# Fitting a minibinder to a cyclic nucleotide-binding domain

How do you cover a greasy helical surface that has charged side chains around it? That was the problem posed by this site on a cyclic nucleotide-binding domain-containing protein from Gammaproteobacteria, where leucines, methionines and aromatic rings sat among glutamates and arginines. All structures and outcomes here were computed, and none has been tested experimentally.

Target sequence: MTLQELFEEYAALKQYRPGEIIFKAGEAGIEMYLIQSGEVEIHNGKNLIRTLKPGDLFGEMALIGNEPRSATAIAKTHCNLIPVDENRFLFLVRQNPYFSLYVMEILATRLRSHV

Starting 64-residue binder: DNEEDDEEFAEALEEILEKANFSPDEAEEIRRLAMAIMNGDLSDKEILEAFREIIRIIMRAARQ

Backbone model:
């Protein structure tokens, strides 16, 4: 099963309109999100940190457990998001171990932007 | 074959590690954890903990 097939076949989509808040910094959360369509802004307070596009993910700290949201996520456009909780993450990794590399690559790329 | 899949996974992993510029100790631990997930011998709990530790290493590297 490819990552694109995983995006298409195994997710209940959550839809957001432009300007809607997906989650706020400090909130508890149990899901990360993969972006199927649309763009998402990540904010630290009122500062825009990053704009994410289809194929990106955010909210990954929820998978570490007991971590509040580290930033506020806002839909820039109309968005279709794939929610991934802990059980969904396990399912995806067992179907295709490359899902773990997919998540790692996105996070590691964000690290390069700090150096 | 199955060994070809392992080699492809390992190559993709090495590209990620190289681009991210981890220390040798960080890269080795991430490599060990990711390969354990790939090999499929871990329980659900072990997979989650291995991935959580990878994320913790990445986040610590970001602060340095």
């Amino acid at each position: 099963m490819t990552l694109q097939e995983l995006f298409e076949e195994y997710a209940a989509l959550k839809q957001y309109r432009p300007g809607e808040i997906i989650f706020k910094a400090g909130e508890a959360g149990i899901e990360m999100y993969l972006i199927q369509s649309g763009e998402v802004e990540i904010h630290n307070g009122k500062n825009l940190i990053r704009t994410l596009k289809p194929g990106d993910l955010f909210g990954e700290m929820a998978l570490i457990g007991n971590e509040p949201r580290s930033a506020t996520a806002i839909a820039k456009t109309h968005c279709n998001l794939i929610p991934v909780d802990e059980n969904r993450f396990l399912f995806l990794v067992r179907q295709n171990p490359y899902f773990s590399l997919y998540v790692m690559e996105i996070l590691a790329t964000r690290l390069r932007s700090h150096v | 074959d199955n060994e070809e899949d392992d080699e492809e996974f390992a190559e993709a992993l090495e590209e990620i590690l190289e681009k991210a510029n981890f220390s040798p100790d960080e890269a080795e631990e991430i490599r060990r954890l990711a390969m354990a997930i790939m090999n499929g011998d871990l329980s659900d709990k072990e997979i989650l903990e291995a991935f959580r530790e990878i994320i913790r290493i990445i986040m610590r590297a970001a602060r340095q």

The binder had three helices and faced the target mainly with the first and third. Each round added mutations to the best binder so far, called the reference, and was compared with it.

## Helix 3 and the end of helix 1

Round 1 changed F to M at position 51 and R to K at position 52, and predicted binding was stronger. The flexible methionine lay against target F89, S100 and V103, as the ring had. The lysine kept the salt bridge to target E86 but traded arginine's backbone hydrogen bonds to target L63 and I64 for packing alone. Either mutation could have been responsible, and both were kept.

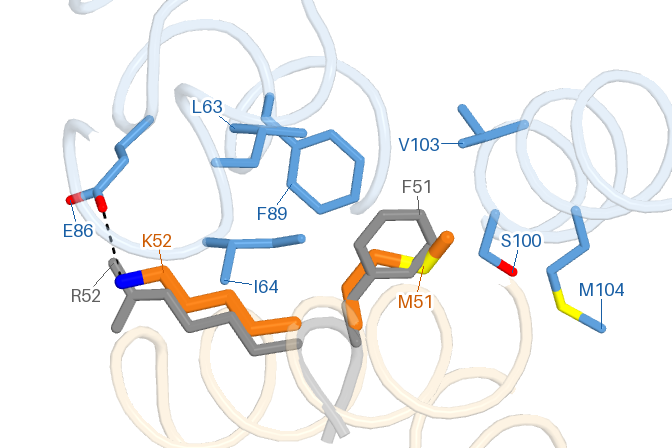
F to M at position 51 and R to K at position 52 near target I64, E86, F89 and V103, with old side chains gray, new ones orange and target residues blue. Only one of the repeated predictions is pictured each time, with dashes for its possible hydrogen bonds; the text follows the consensus of the predictions, so the two can differ.

Round 2 combined K to L at position 19, A to L at position 20 and M to L at position 38, which strengthened predicted binding. The lysine's backbone hydrogen bond to target R112 disappeared, but both L19 and L20 of the binder now rested on target A108 and R112, which the alanine had only grazed. Leucine plausibly suited that alanine-and-arginine patch because an arginine's stem is hydrocarbon. Position 38 stayed on target P97. All three went into the reference.

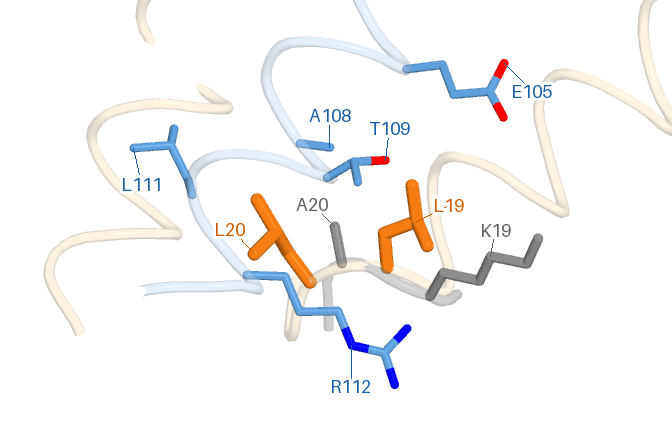
K to L at position 19 and A to L at position 20, beside target A108, L111 and R112.

With D to S at position 1 and I to Q at position 58, round 3 gave stronger predicted binding. Position 1 had no lasting contact either way. The glutamine still lay against target M104 and added a hydrogen bond to its backbone, while binder L20 reached target L111. That bond was the likelier contributor, though it was not tested alone. Both were carried forward.

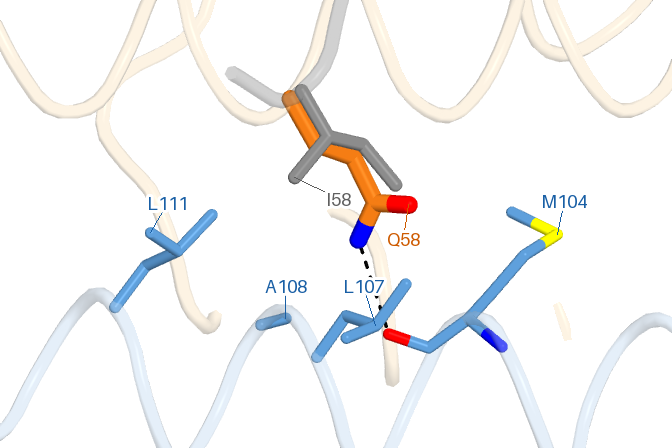
I to Q at position 58, with target M104, L107, A108 and L111.

Round 4 tried I to V at position 16 and I to L at position 57, and predicted binding hardly moved. The shorter valine lost target L101 but kept M104 and E105, and position 57 stayed clear of the target. The reference stood.

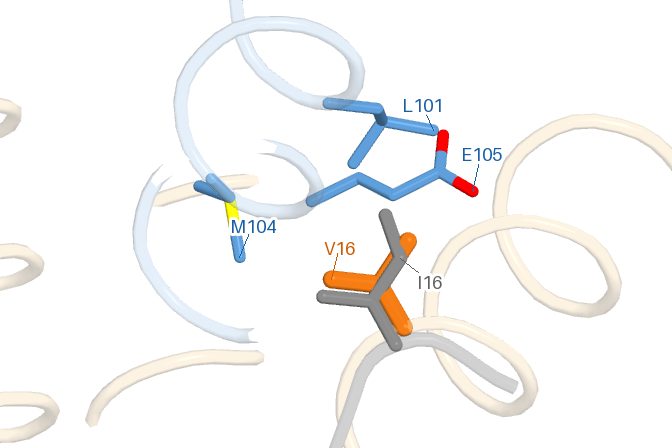
I to V at position 16, facing target L101, M104 and E105.

## The hydrophobic face and its charged rim

In round 5, L to D at position 13 and K to I at position 52 made predicted binding far weaker. No reliable pose emerged. The leucine had sat on target L101 and M104, probably a costly place to bury a carboxylate. Isoleucine also could not make the lysine's salt bridge to target E86, which came and went between models. Neither was kept.

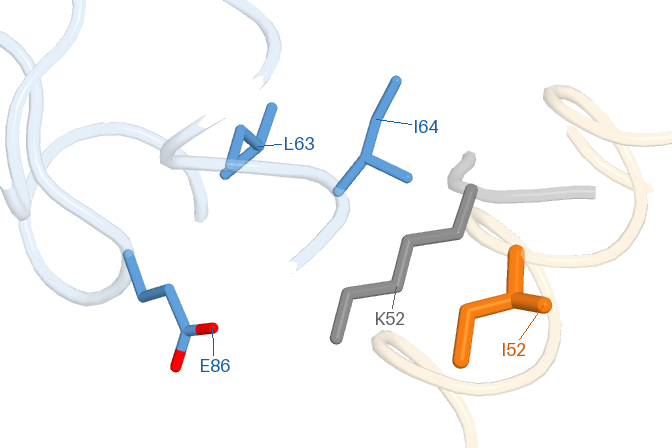
K to I at position 52 near target L63, I64 and E86, with the variant laid onto the earlier design's pose.

Round 6 paired L to D at position 19 with D to I at position 44, and predicted binding was much weaker. The binder could not be placed with confidence. The pair put a charge where leucine had covered target A108 and removed the aspartate that, at the start of helix 3, had bridged to target R94. Either might have mattered, and both were dropped.

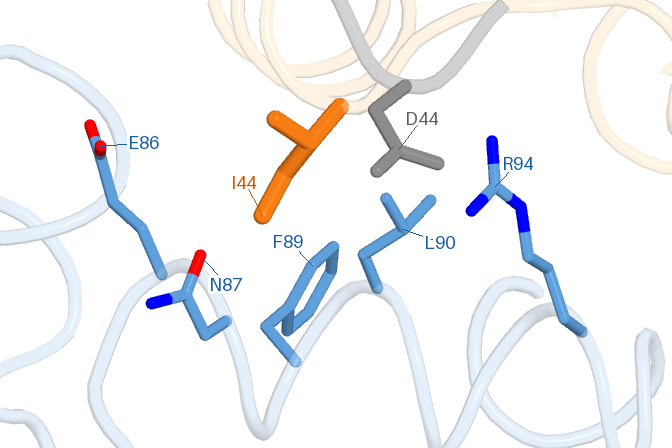
D to I at position 44, near target L90 and R94.

Round 7 brought D to Y at position 44 and M to V at position 51, with far weaker predicted binding. The pose was again uncertain. Tyrosine lacked the charge to pair with target R94, and valine may have been too short to fill the space by target F89, S100 and V103. The reference was unchanged.

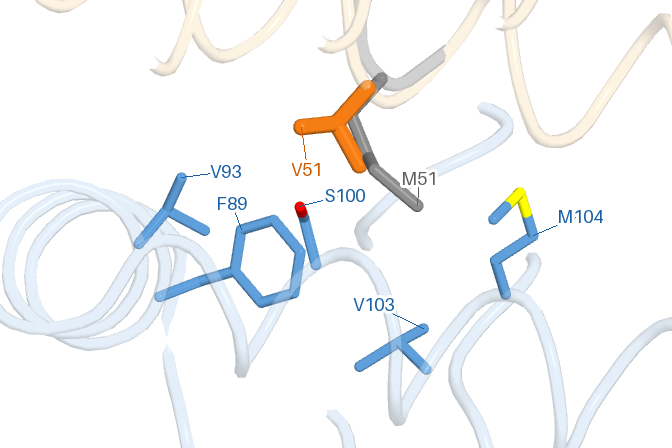
M to V at position 51, among target F89, S100 and V103.

Round 8 changed E to Q at position 18, D to E at position 41, I to M at position 55 and R to D at position 56, and predicted binding came out stronger. Of the new side chains, only the methionine held steady contact, keeping target I64 and L107 and extending to E60 and M61. Binder K52 shifted from target I64 to G65. Methionine's longer reach was a reasonable explanation, but the four were never separated, and all entered the reference.

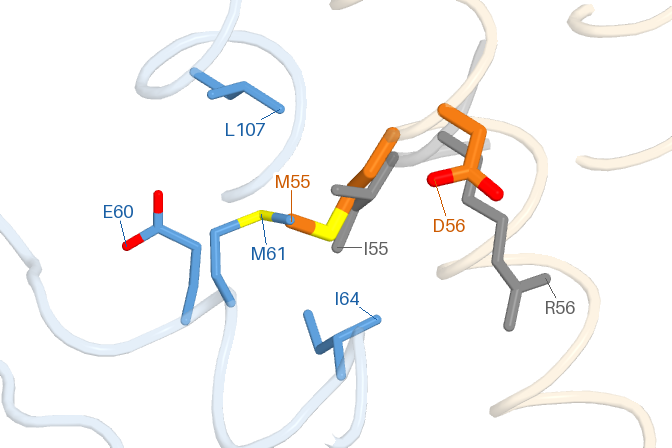
I to M at position 55 and R to D at position 56, with target E60, M61, I64 and L107.

Round 9 introduced K to E at position 52 and Q to D at position 58, leaving predicted binding far weaker. The glutamate only brushed target I64 and G65 and may have been repelled by nearby target E86. The aspartate gave up the hydrogen bond to target M104 for one to the A108 backbone and a salt bridge to R112, while binder L13 and I16 lost target M104. Despite the new salt bridge, the pair was discarded.

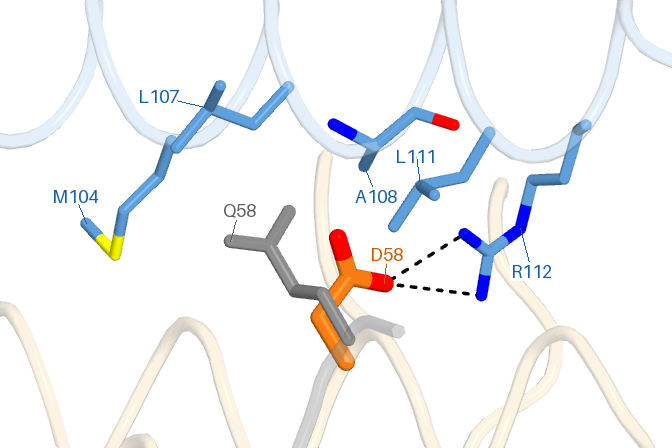
Q to D at position 58, near target M104, A108, L111 and R112.

Round 10 made L to F at position 13, L to V at position 19, L to F at position 48 and A to I at position 62, and predicted binding was much weaker. Binder F13 lost the leucine's hold on target L101 and M104, and binder F48 left target L90 while reaching L63 and I64. Positions 19 and 62 stayed on target A108 and L111, respectively. The rings may have been too bulky for their places. None was retained.

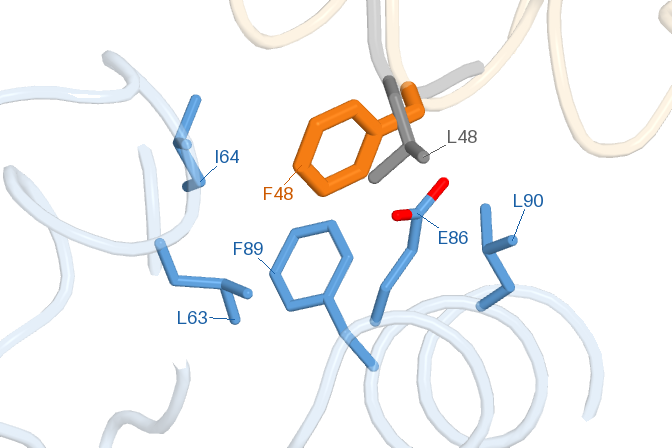
L to F at position 48, among target L63, I64, E86, F89 and L90.

## The periphery and outer surface

Round 11 tested N to R at position 2, E to P at position 8 and L to Y at position 33, with predicted binding about the same. Position 8 only skimmed target Y98 before and after, and the others had no steady contact. Nothing was adopted.

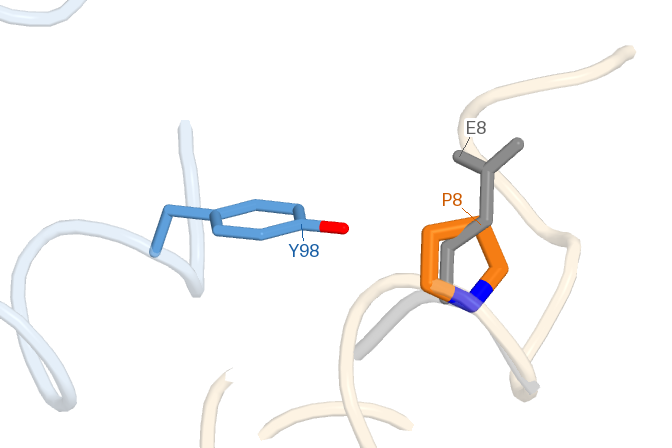
E to P at position 8, beside target Y98.

After E to R at position 53 and M to I at position 59 in round 12, predicted binding was essentially unchanged. Position 53 stayed off the target, and the isoleucine kept target M61 while losing L111, a contact that seemed dispensable here. The reference remained.

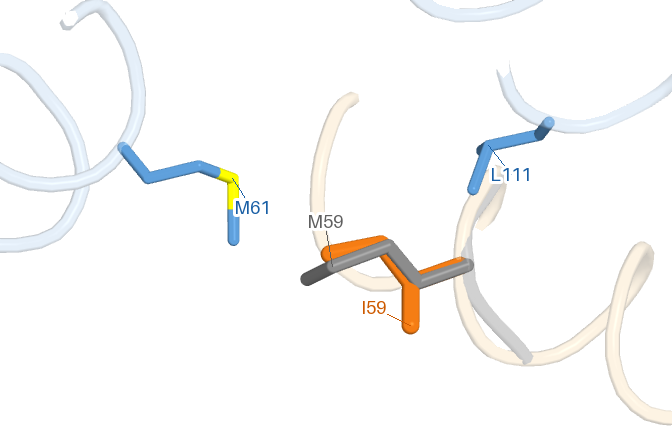
M to I at position 59, with target M61 and L111.

Round 13 repeated E to P at position 8 and L to Y at position 33, and predicted binding stayed level. The proline again only grazed target Y98. Comparison with round 11 suggested that the arginine at position 2 had made little difference. The pair was set aside.

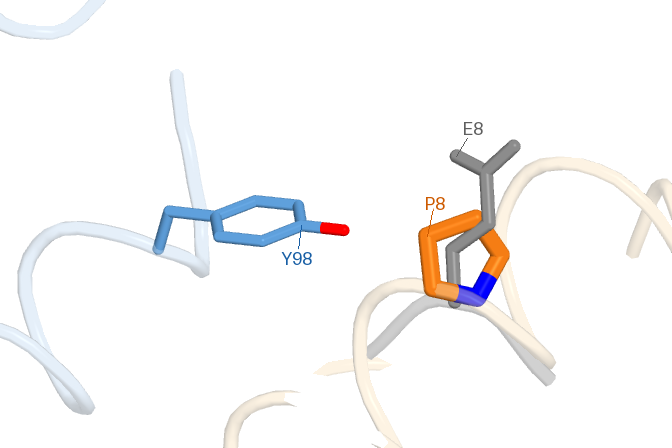
E to P at position 8, next to target Y98.

## Helix 1 and the flanks of helix 3

Round 14 used L to Q at position 13 and L to K at position 20, and predicted binding turned far weaker. The glutamine hydrogen-bonded to target Y98 and still touched L101, but left M104. The lysine lost leucine's contacts with target A108, L111 and R112, perhaps repelled by the arginine. Binder F9 also lost target P97 and L101, suggesting that helix 1 had shifted. Both were rejected.

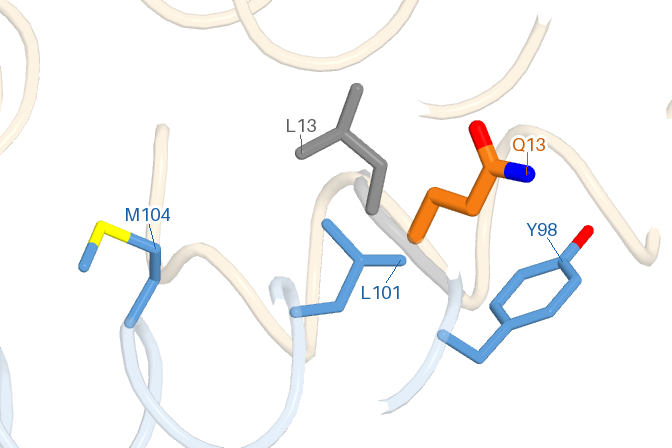
L to Q at position 13, near target Y98, L101 and M104.

In round 15, L to T at position 19 and D to L at position 44 weakened predicted binding. The threonine still touched target A108 and also met R112. The leucine lay against target L90 and R94 without the salt bridge. That missing charge was a plausible cause, though position 44 was never changed alone. Neither went forward.

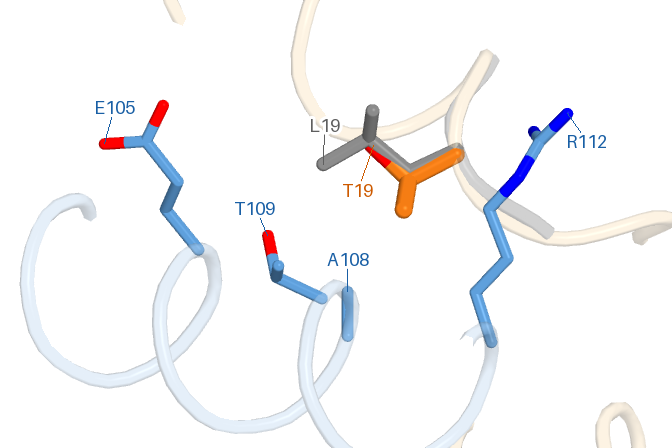
L to T at position 19, by target A108 and R112.

Round 16 combined E to P at position 8 with K to R at position 52, and predicted binding was much as before. The proline remained marginal at target Y98, and arginine rested on target G65 as lysine had, so either long cation appeared acceptable. The reference stood.

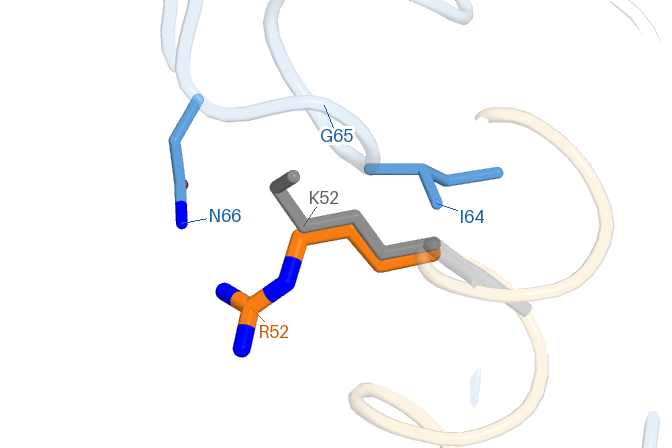
K to R at position 52, with target I64, G65 and N66.

## What this target wants

The best design was the round 8 reference, carrying the mutations of rounds 1, 2, 3 and 8. Its modelled interface was confident, and its predicted binding was far stronger than the starting binder's.

Final sequence: SNEEDDEEFAEALEEILQLLNFSPDEAEEIRRLAMAILNGELSDKEILEAMKEIMDIQMRAARQ

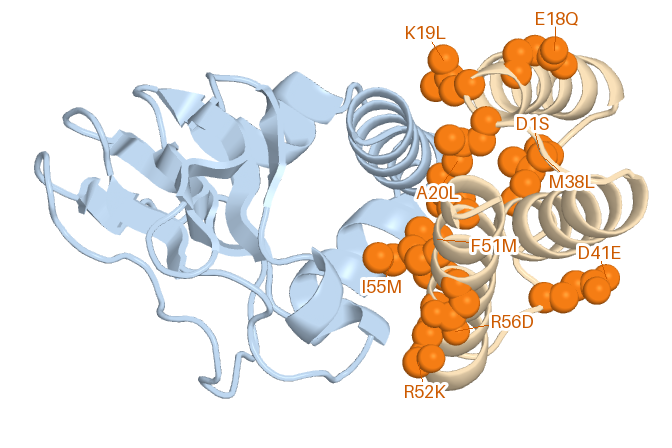
The final complex, with the target pale blue, the binder pale orange and side chains that differ from the start as orange spheres.

The predictions favored a broad aliphatic face with a few well-placed polar groups, although mutations always came in groups, so single-position preferences remained inferences. On the binder's first helix and following loop, that meant F9 over target P97, Y98 and L101, leucine at 13 and isoleucine or valine at 16 against target M104, and leucines at 19 and 20 around target A108. On helix 3, it meant leucine at 48 and methionine at 51 against target F89, and methionine at 55 reaching target M61, I64 and L107. The favored polar residues were aspartate at 44 for target R94, lysine or arginine at 52, and glutamine at 58 for the target M104 backbone.

The combinations to avoid, judging by predicted binding, included polar or aromatic residues at 13, short side chains at 19 or 51, lysine at 20, an uncharged 44, a ring at 48, an acidic or nonpolar 52, and aspartate at 58.